A nanobody against alpha-ribazole phosphatase

The surface that this nanobody covers on alpha-ribazole phosphatase, an enzyme from Pseudomonadota, is built from both helices and loops. It includes a nonpolar helical patch bearing a tryptophan, a cluster of arginines and histidines, and stretches of backbone available for hydrogen bonding.

The target sequence is: MSGEFVQIDLLRHGEAEGGACYRGRTDDPLTVTGWQQMWGAVDGVVPWQGIVSSPLSRCTSFASALAERRTVPLQIDERLREMDFGDWEGRTAAELMATAPDDLTRFWQNPLHCSPPRGESLLSLRKRVLAAWNEIVDRQRPVLIVTHGGPIRVILNHVLGTPPERLMEINVPHAAMFSLRVSKNHVQMEMAG

The starting binder is: EVQLVESGGGLVQAGDSLRLSCTASGRSISYLPVAWFRQAPGKEREFVSVINRSTGYIDYADSVRGRFSISADSAKNTVYLQMNSLKPEDTAVYYCAVTLAVGDVEVTDPDSYIHWGQGTQVTVSS

Computed backbone of the complex, before any changes:
Amino acid sequence: MSGEFVQIDLLRHGEAEGGACYRGRTDDPLTVTGWQQMWGAVDGVVPWQGIVSSPLSRCTSFASALAERRTVPLQIDERLREMDFGDWEGRTAAELMATAPDDLTRFWQNPLHCSPPRGESLLSLRKRVLAAWNEIVDRQRPVLIVTHGGPIRVILNHVLGTPPERLMEINVPHAAMFSLRVSKNHVQMEMAG
Amino acid sequence: EVQLVESGGGLVQAGDSLRLSCTASGRSISYLPVAWFRQAPGKEREFVSVINRSTGYIDYADSVRGRFSISADSAKNTVYLQMNSLKPEDTAVYYCAVTLAVGDVEVTDPDSYIHWGQGTQVTVSS
Repeated sequence: MSGEFVQIDLLRHGEAEGGACYRGRTDDPLTVTGWQQMWGAVDGVVPWQGIVSSPLSRCTSFASALAERRTVPLQIDERLREMDFGDWEGRTAAELMATAPDDLTRFWQNPLHCSPPRGESLLSLRKRVLAAWNEIVDRQRPVLIVTHGGPIRVILNHVLGTPPERLMEINVPHAAMFSLRVSKNHVQMEMAG
Repeated sequence: EVQLVESGGGLVQAGDSLRLSCTASGRSISYLPVAWFRQAPGKEREFVSVINRSTGYIDYADSVRGRFSISADSAKNTVYLQMNSLKPEDTAVYYCAVTLAVGDVEVTDPDSYIHWGQGTQVTVSS
């Protein structure tokens, strides 16, 4: 039954303009470096029959260019956007620790049950991302998912079977790619290379 | 509350080695991004190295790659920076810092870090 597995790859967008700020709904474009990172990440990888992307520019700009180059369909899925950081959008951790440390500290200590003011909870992010993931897995097509650090952490946490409160421990660098082999009953993460 | 304490700095000669320690209290840092930064007089704080044991991720600034190595001892809640083949250009105050891997956090940018140690001075004479 090993022939029933399909490959699904997860790609985080590259470096975005605006620096090291909390960025959810904020729609900053990729930098020149971010574009280079993403093209480098997909170089030599060709198995996809489609691309599913977050609607945000730092994902869709690249996903559109890749879909055109590879002549594969592109689907936009709103559920794959980054966590909405609310009032923290555009601010750095350093700025928040200087101006409103209590909110950031509470989130740091209890991220599942605290959220950015006027933002989204990690539990809400988890729910919508896993709904999208389950639909993608059910299609059993080799696809590339172009998304953000938050959604990738949710998917990897889910696949690895670790407790949800530990998703914040997963590091997802810019343009990181994670390869998964999936069937209807089983998902297996592959080591890169 | 998380507190980070660096130690192991000092005055050494070019070519010598030092090992810095960053010990945390108040919370385990074993599976969080923990980084070393440094700041020379009159310069911006710059990235040196980062470790995140959750994914086995380690990275170094180009200026120290091959000479410095980062490691962790989870039992001691401590991250180490082994600095070999030290140069006068490595002279700086060295800081450790920790953050959460959430959203678009760039682990090489000091503005992404939430908790910082007080720093330890490393001076490398010619």

All structures and changes in binding described here come from computation, not measurement. Residues are numbered sequentially along each chain, not by an antibody scheme. Each mutant is compared with the parent sequence, the best design up to that point.

The first mutant has aspartate in place of Arg27, a CDR1 residue that lies against the target's Trp108 and hydrogen-bonds to its backbone. The Asp27 form is predicted to grip the target far less tightly. No reliable bound arrangement emerges, but a short acidic side chain probably can neither cover the ring nor donate the hydrogen bond.

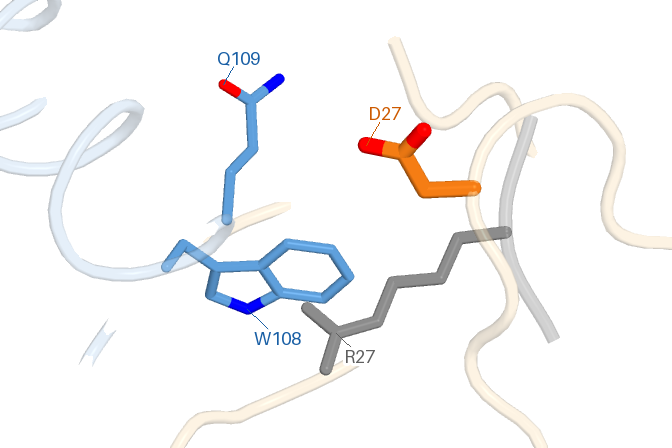
Aspartate (orange) in place of Arg27 (gray), overlaid on the parent's pose, with target residues Trp108 and Gln109 (blue). Dashes in these pictures mark polar contacts in a single prediction; only those that persist from model to model count as bonds in the text.

In CDR2, serine in place of Tyr57 removes a ring that rests on the target's Pro173. Relative to the parent sequence, the mutant is a predicted equivalent and is not kept. Ser57 hydrogen-bonds to the target's Asn171, and the binder's Glu1 to the target's Gln109, possibly offsetting the lost packing.

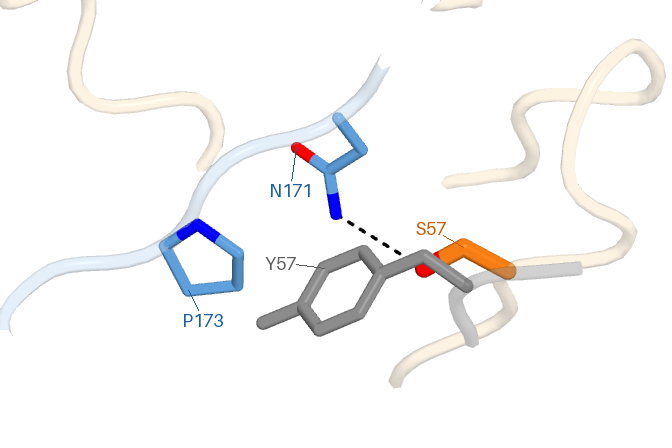
Serine in place of Tyr57, with the target's Asn171 and Pro173.

Tyrosine in place of Val102 enlarges a CDR3 side chain nestled among the target's Phe85, Phe107 and Met168. Engagement with the target is expected to fade. The mutant cannot be placed with confidence; this nonpolar pocket may be unable to accept a large ring with a polar tip.

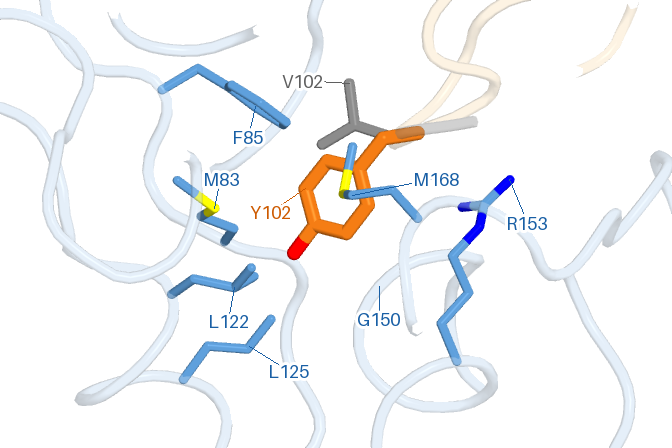
Tyrosine in place of Val102, with target residues including Phe85, Leu122 and Met168.

Lysine in place of Thr99 alters a CDR3 residue that only grazes the target's Trp108. The modelled interface binds far worse, and its geometry is uncertain. The threonine's slight contact does not explain this, though a long charged side chain might disturb the shape of the loop.

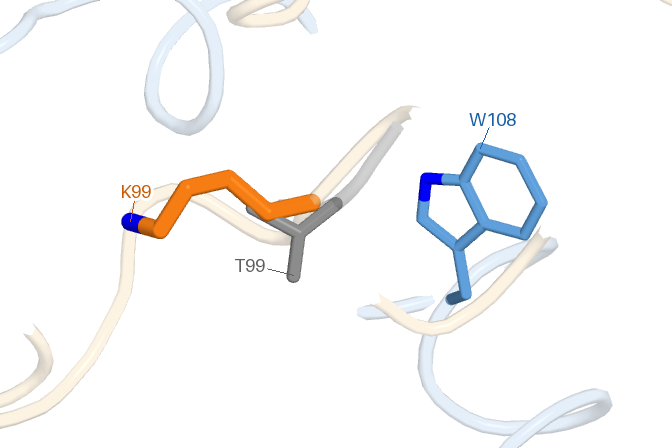
Lysine in place of Thr99, with the target's Trp108.

Leucine in place of Tyr57 again replaces the ring that meets the target's Pro173. The edit is predicted to be affinity-neutral, and tyrosine stays. Leu57 merely brushes the target's Asn171, and the binder's Leu100 loses contact with the target's Met168. Since serine is also tolerated, the ring appears to contribute little.

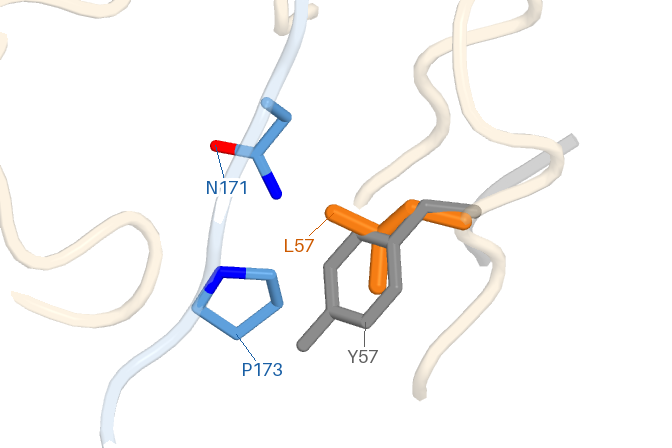
Leucine in place of Tyr57, with the target's Asn171 and Pro173.

The next mutant carries glutamate in place of Tyr113, a CDR3 residue in marginal contact with the target's Ala93 and Ala94. Its computed grip is far looser, and no dependable complex is found. So little direct contact is at stake that the tyrosine may instead support CDR3 from within.

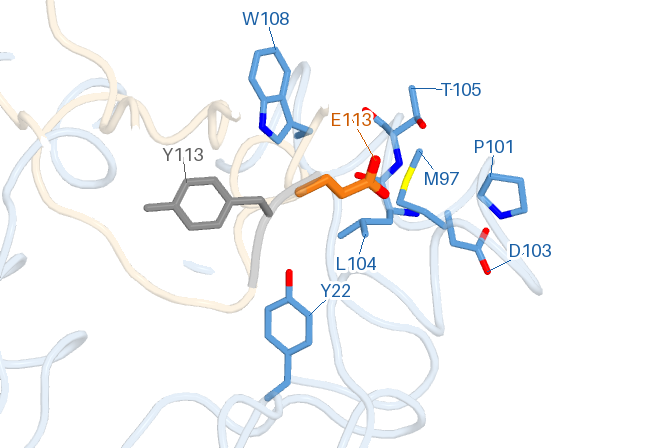
Glutamate in place of Tyr113, overlaid on the parent's pose, with target residues including Tyr22, Met97 and Trp108.

Glutamine in place of Ala101 lengthens a CDR3 residue whose backbone hydrogen-bonds to the target's Arg153 and to the backbone of its Met168. The edit is predicted to make a better binder, and it joins the parent sequence. Gln101 keeps the Arg153 bond, loses the Met168 bond and forms one to the target's Asn171, against which the binder's Asn52 no longer rests. The amide probably helps by reaching polar groups that a methyl cannot engage.

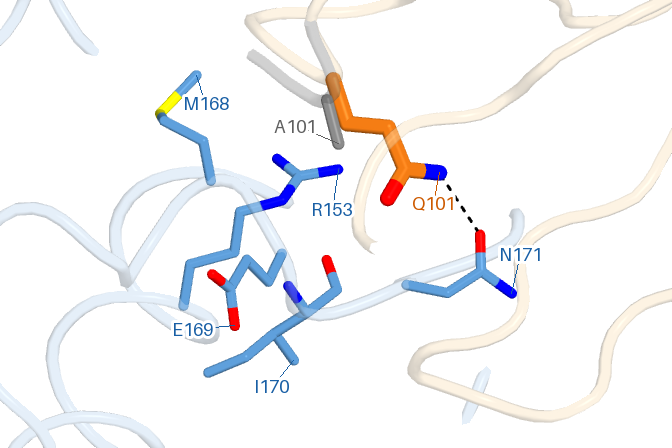
Glutamine in place of Ala101, with the target's Arg153 and Met168 through Asn171.

Tyrosine in place of Arg27 puts a ring where arginine covers the target's Trp108 and bonds to its backbone. Predicted engagement weakens. Tyr27 retains the packing but not the hydrogen bond, while the binder's Gln101 shifts from the target's Asn171 to the backbone of its Met168 and Glu169. The larger loss with aspartate suggests that both of arginine's contacts matter.

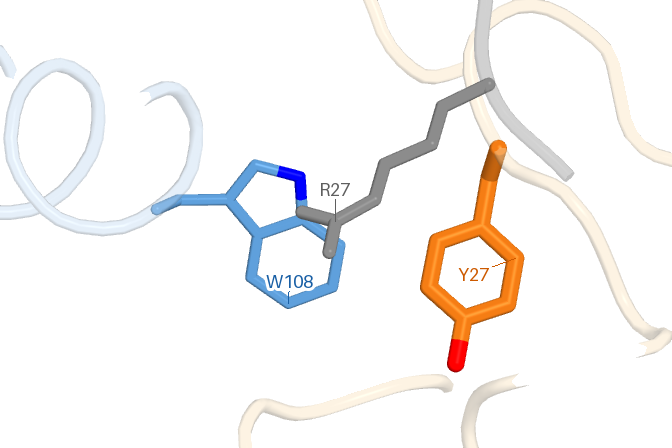
Tyrosine in place of Arg27, with the target's Trp108.

Asparagine in place of Asp111 neutralizes a CDR3 residue that touches the target's Thr92 and Ala94 and bonds, backbone to backbone, with its Ala93 and Ala94. The modelled interface binds about as well, and aspartate is retained. Asn111 loses only the packing against Ala94. Recognition here seems to depend on the main chain more than on charge.

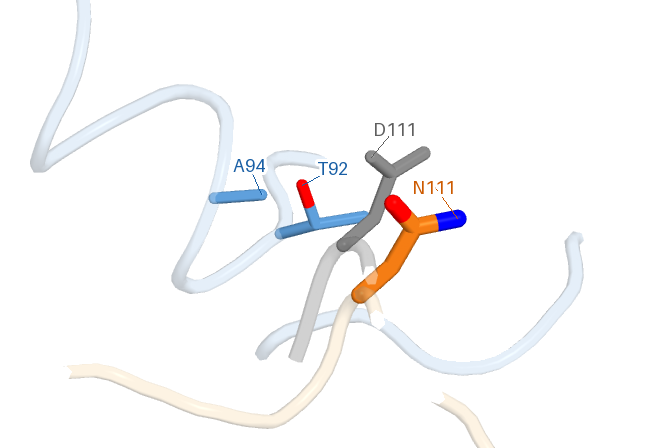
Asparagine in place of Asp111, with the target's Thr92 and Ala94.

Isoleucine in place of Leu32 moves the branch point of a CDR1 side chain lying against the target's Trp108. The edit is computed to be affinity-enhancing and is carried forward. Ile32 touches the same tryptophan, and the binder's Gln101 trades the target's Asn171 for the backbone of its Ile170. A closer fit is possible, but the contacts do not settle the cause.

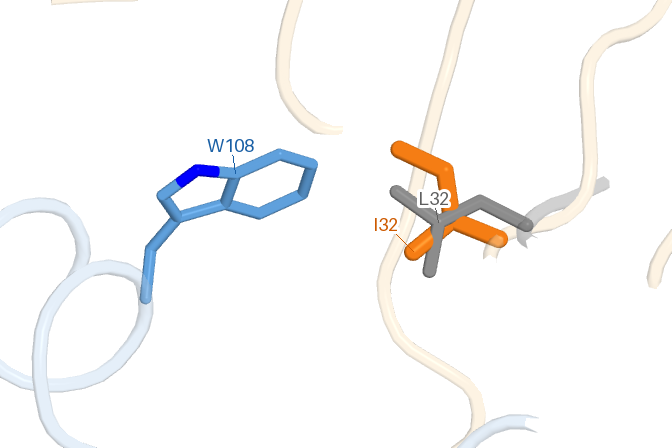
Isoleucine in place of Leu32, with the target's Trp108.

Leucine in place of Ser54 adds bulk to a CDR2 residue that, in the parent sequence, just reaches the target's Glu169. This form is expected to hold the target much less tightly. Leu54 presses against the target's Glu169 and Ile170, and the binder's Gln101 returns to the target's Asn171. Farther off, the binder's Glu106 loses its salt bridge to the target's Arg12 and its contact with Ala20. Making room for leucine may displace more valuable interactions.

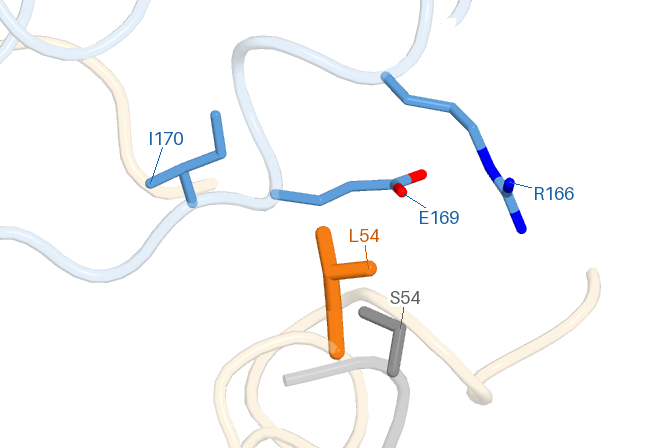
Leucine in place of Ser54, with the target's Arg166, Glu169 and Ile170.

Tyrosine in place of His115 exchanges one ring for another where CDR3 meets the target's Trp108. The result is a better predicted binder, which becomes the parent sequence. Tyr115 keeps that contact and adds a hydrogen bond to the target's Thr105, probably because the longer side chain brings a hydroxyl within reach.

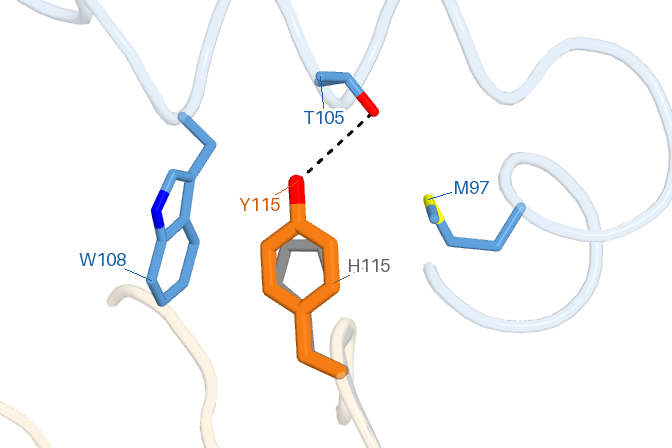
Tyrosine in place of His115, with the target's Met97, Thr105 and Trp108.

Glutamine in place of Glu106 removes the charge from a CDR3 residue that touches the target's Ala20 and hydrogen-bonds to its His174. Modelled engagement declines. Gln106 still touches both, but its hydrogen bond goes to the backbone of the target's Gly19. A carboxylate probably suits this site better, with the target's Arg12 nearby.

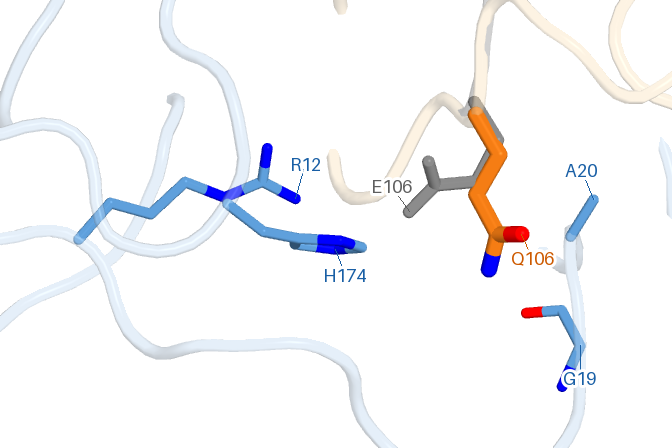
Glutamine in place of Glu106, with the target's Arg12, Gly19, Ala20 and His174.

Leucine in place of Val98 adds one carbon to a CDR3 side chain abutting the target's Trp108. The interface is predicted to bind far worse. Leu98 makes no consistent target contact, the binder's Val2 leaves that tryptophan, and its Tyr115 loses the bond to the target's Thr105. Although the binder's Val102 gains contact with the target's Met83, leucine seems to upset the close fit around the tryptophan.

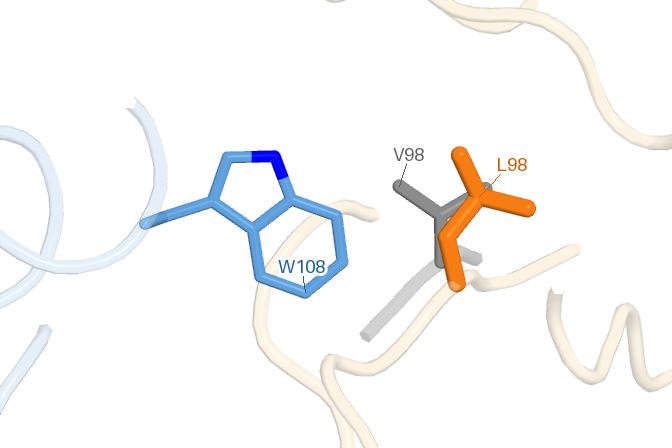
Leucine in place of Val98, with the target's Trp108.

Phenylalanine in place of Tyr31 takes the hydroxyl from a CDR1 ring resting on the target's Arg166 and Glu169. The prediction is affinity-neutral, and the edit is not adopted. Phe31 makes the same contacts, so the hydroxyl appears dispensable.

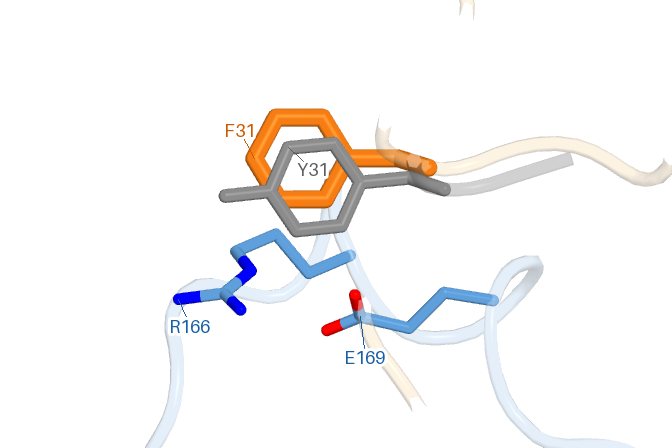
Phenylalanine in place of Tyr31, with the target's Arg166 and Glu169.

Tyrosine in place of Ser54 sets a ring where serine lightly touches the target's Glu169. The predicted grip is far weaker. Tyr54 only skims the target's Thr162, Arg166 and Glu169, and the binder's Gln101 loses the bonds it makes in this parent to the target backbone at Met168 and Glu169. As with leucine, bulk here seems to disturb contacts elsewhere.

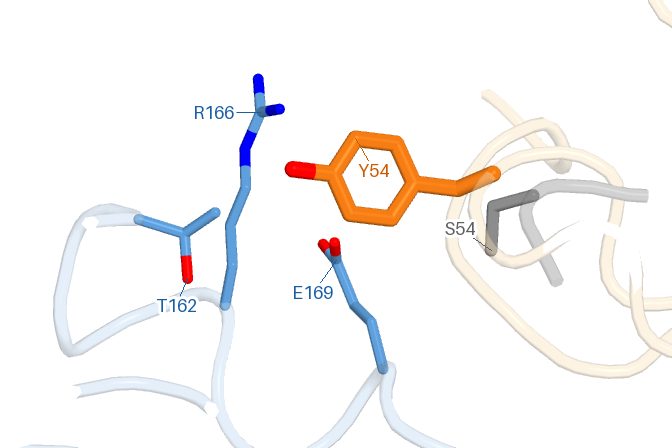
Tyrosine in place of Ser54, with the target's Thr162, Arg166 and Glu169.

Methionine in place of Ser112 extends a CDR3 residue that scarcely reaches the target's Ala20 and Ala93. The mutant is computed to be a far better binder and becomes the parent sequence. Met112 lies against the target's Ala20, Cys21, Tyr22 and Thr92, while the binder's Val102 and Val105 gain contacts with the target's Leu122 and Tyr22, respectively. The flexible nonpolar chain probably fills space that serine leaves empty, outweighing the contacts lost by the binder's Tyr31 and Asp111 with the target's Glu169 and Ala94.

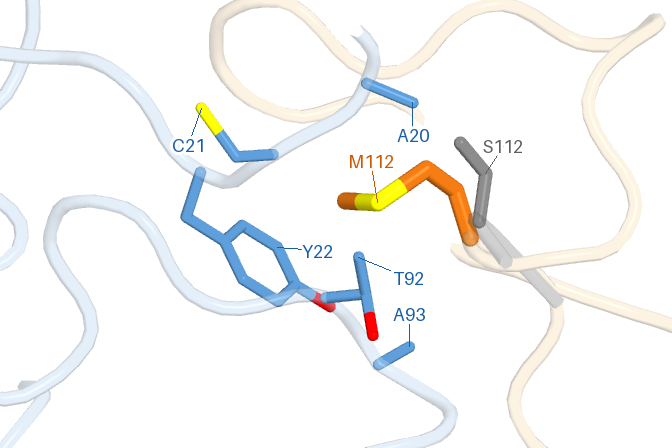
Methionine in place of Ser112, with the target's Ala20, Cys21, Tyr22, Thr92 and Ala93.

Methionine in place of Asn52 replaces a CDR2 amide that hydrogen-bonds to the backbone of the target's Glu169. The modelled interface binds much as before, and asparagine stays. Met52 rests against that glutamate, the binder's Gln101 loses its bond to the same backbone, and its Glu106 loses the bond to the target's His174. The new packing may compensate, though the contacts leave this unclear.

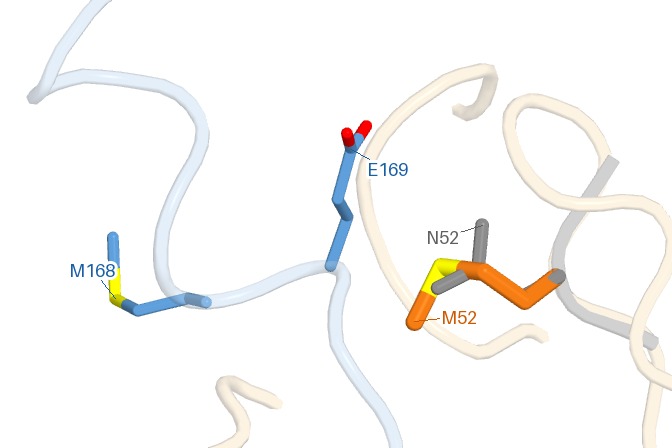
Methionine in place of Asn52, with the target's Met168 and Glu169.

The best design overall has isoleucine in place of Leu32, glutamine in place of Ala101, methionine in place of Ser112 and tyrosine in place of His115. Its interface is modelled with confidence, and it is predicted to bind far better than the starting binder.

Its sequence is: EVQLVESGGGLVQAGDSLRLSCTASGRSISYIPVAWFRQAPGKEREFVSVINRSTGYIDYADSVRGRFSISADSAKNTVYLQMNSLKPEDTAVYYCAVTLQVGDVEVTDPDMYIYWGQGTQVTVSS

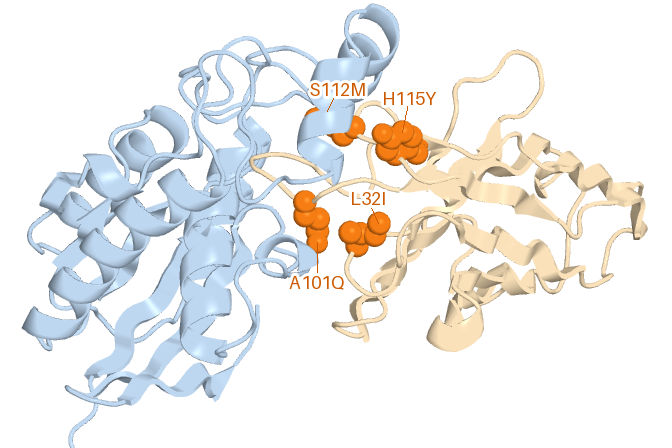
The final complex, with the target in pale blue, the binder in pale orange and the side chains that differ from the start as orange spheres.

The predictions favor a binder that closely surrounds the target's Trp108. Binder residues Val2, Ile32, Val98, Leu100 and Ile114 supply nonpolar contact, while Arg27 and Tyr115 combine packing with a hydrogen bond. The binder also does best with compact Val102 in the pocket by the target's Phe85 and Phe107, and with long, nonpolar Met112 against the target's Ala20 through Tyr22. On the polar side, the favored binder offers Gln101 to the target's Met168 through Asn171, and the acids Asp104 and Glu106 to the basic site around the target's Arg12.

Binder positions 31, 52, 57 and 111 tolerate the edits tried, with no predicted gain. The predictions disfavor added bulk at binder positions 54, 98 and 102, loss of Arg27 or of the charge at 106, lysine at 99 and glutamate at 113. Several of these positions hardly touch the target, so slight contact alone does not show that a residue is free to change.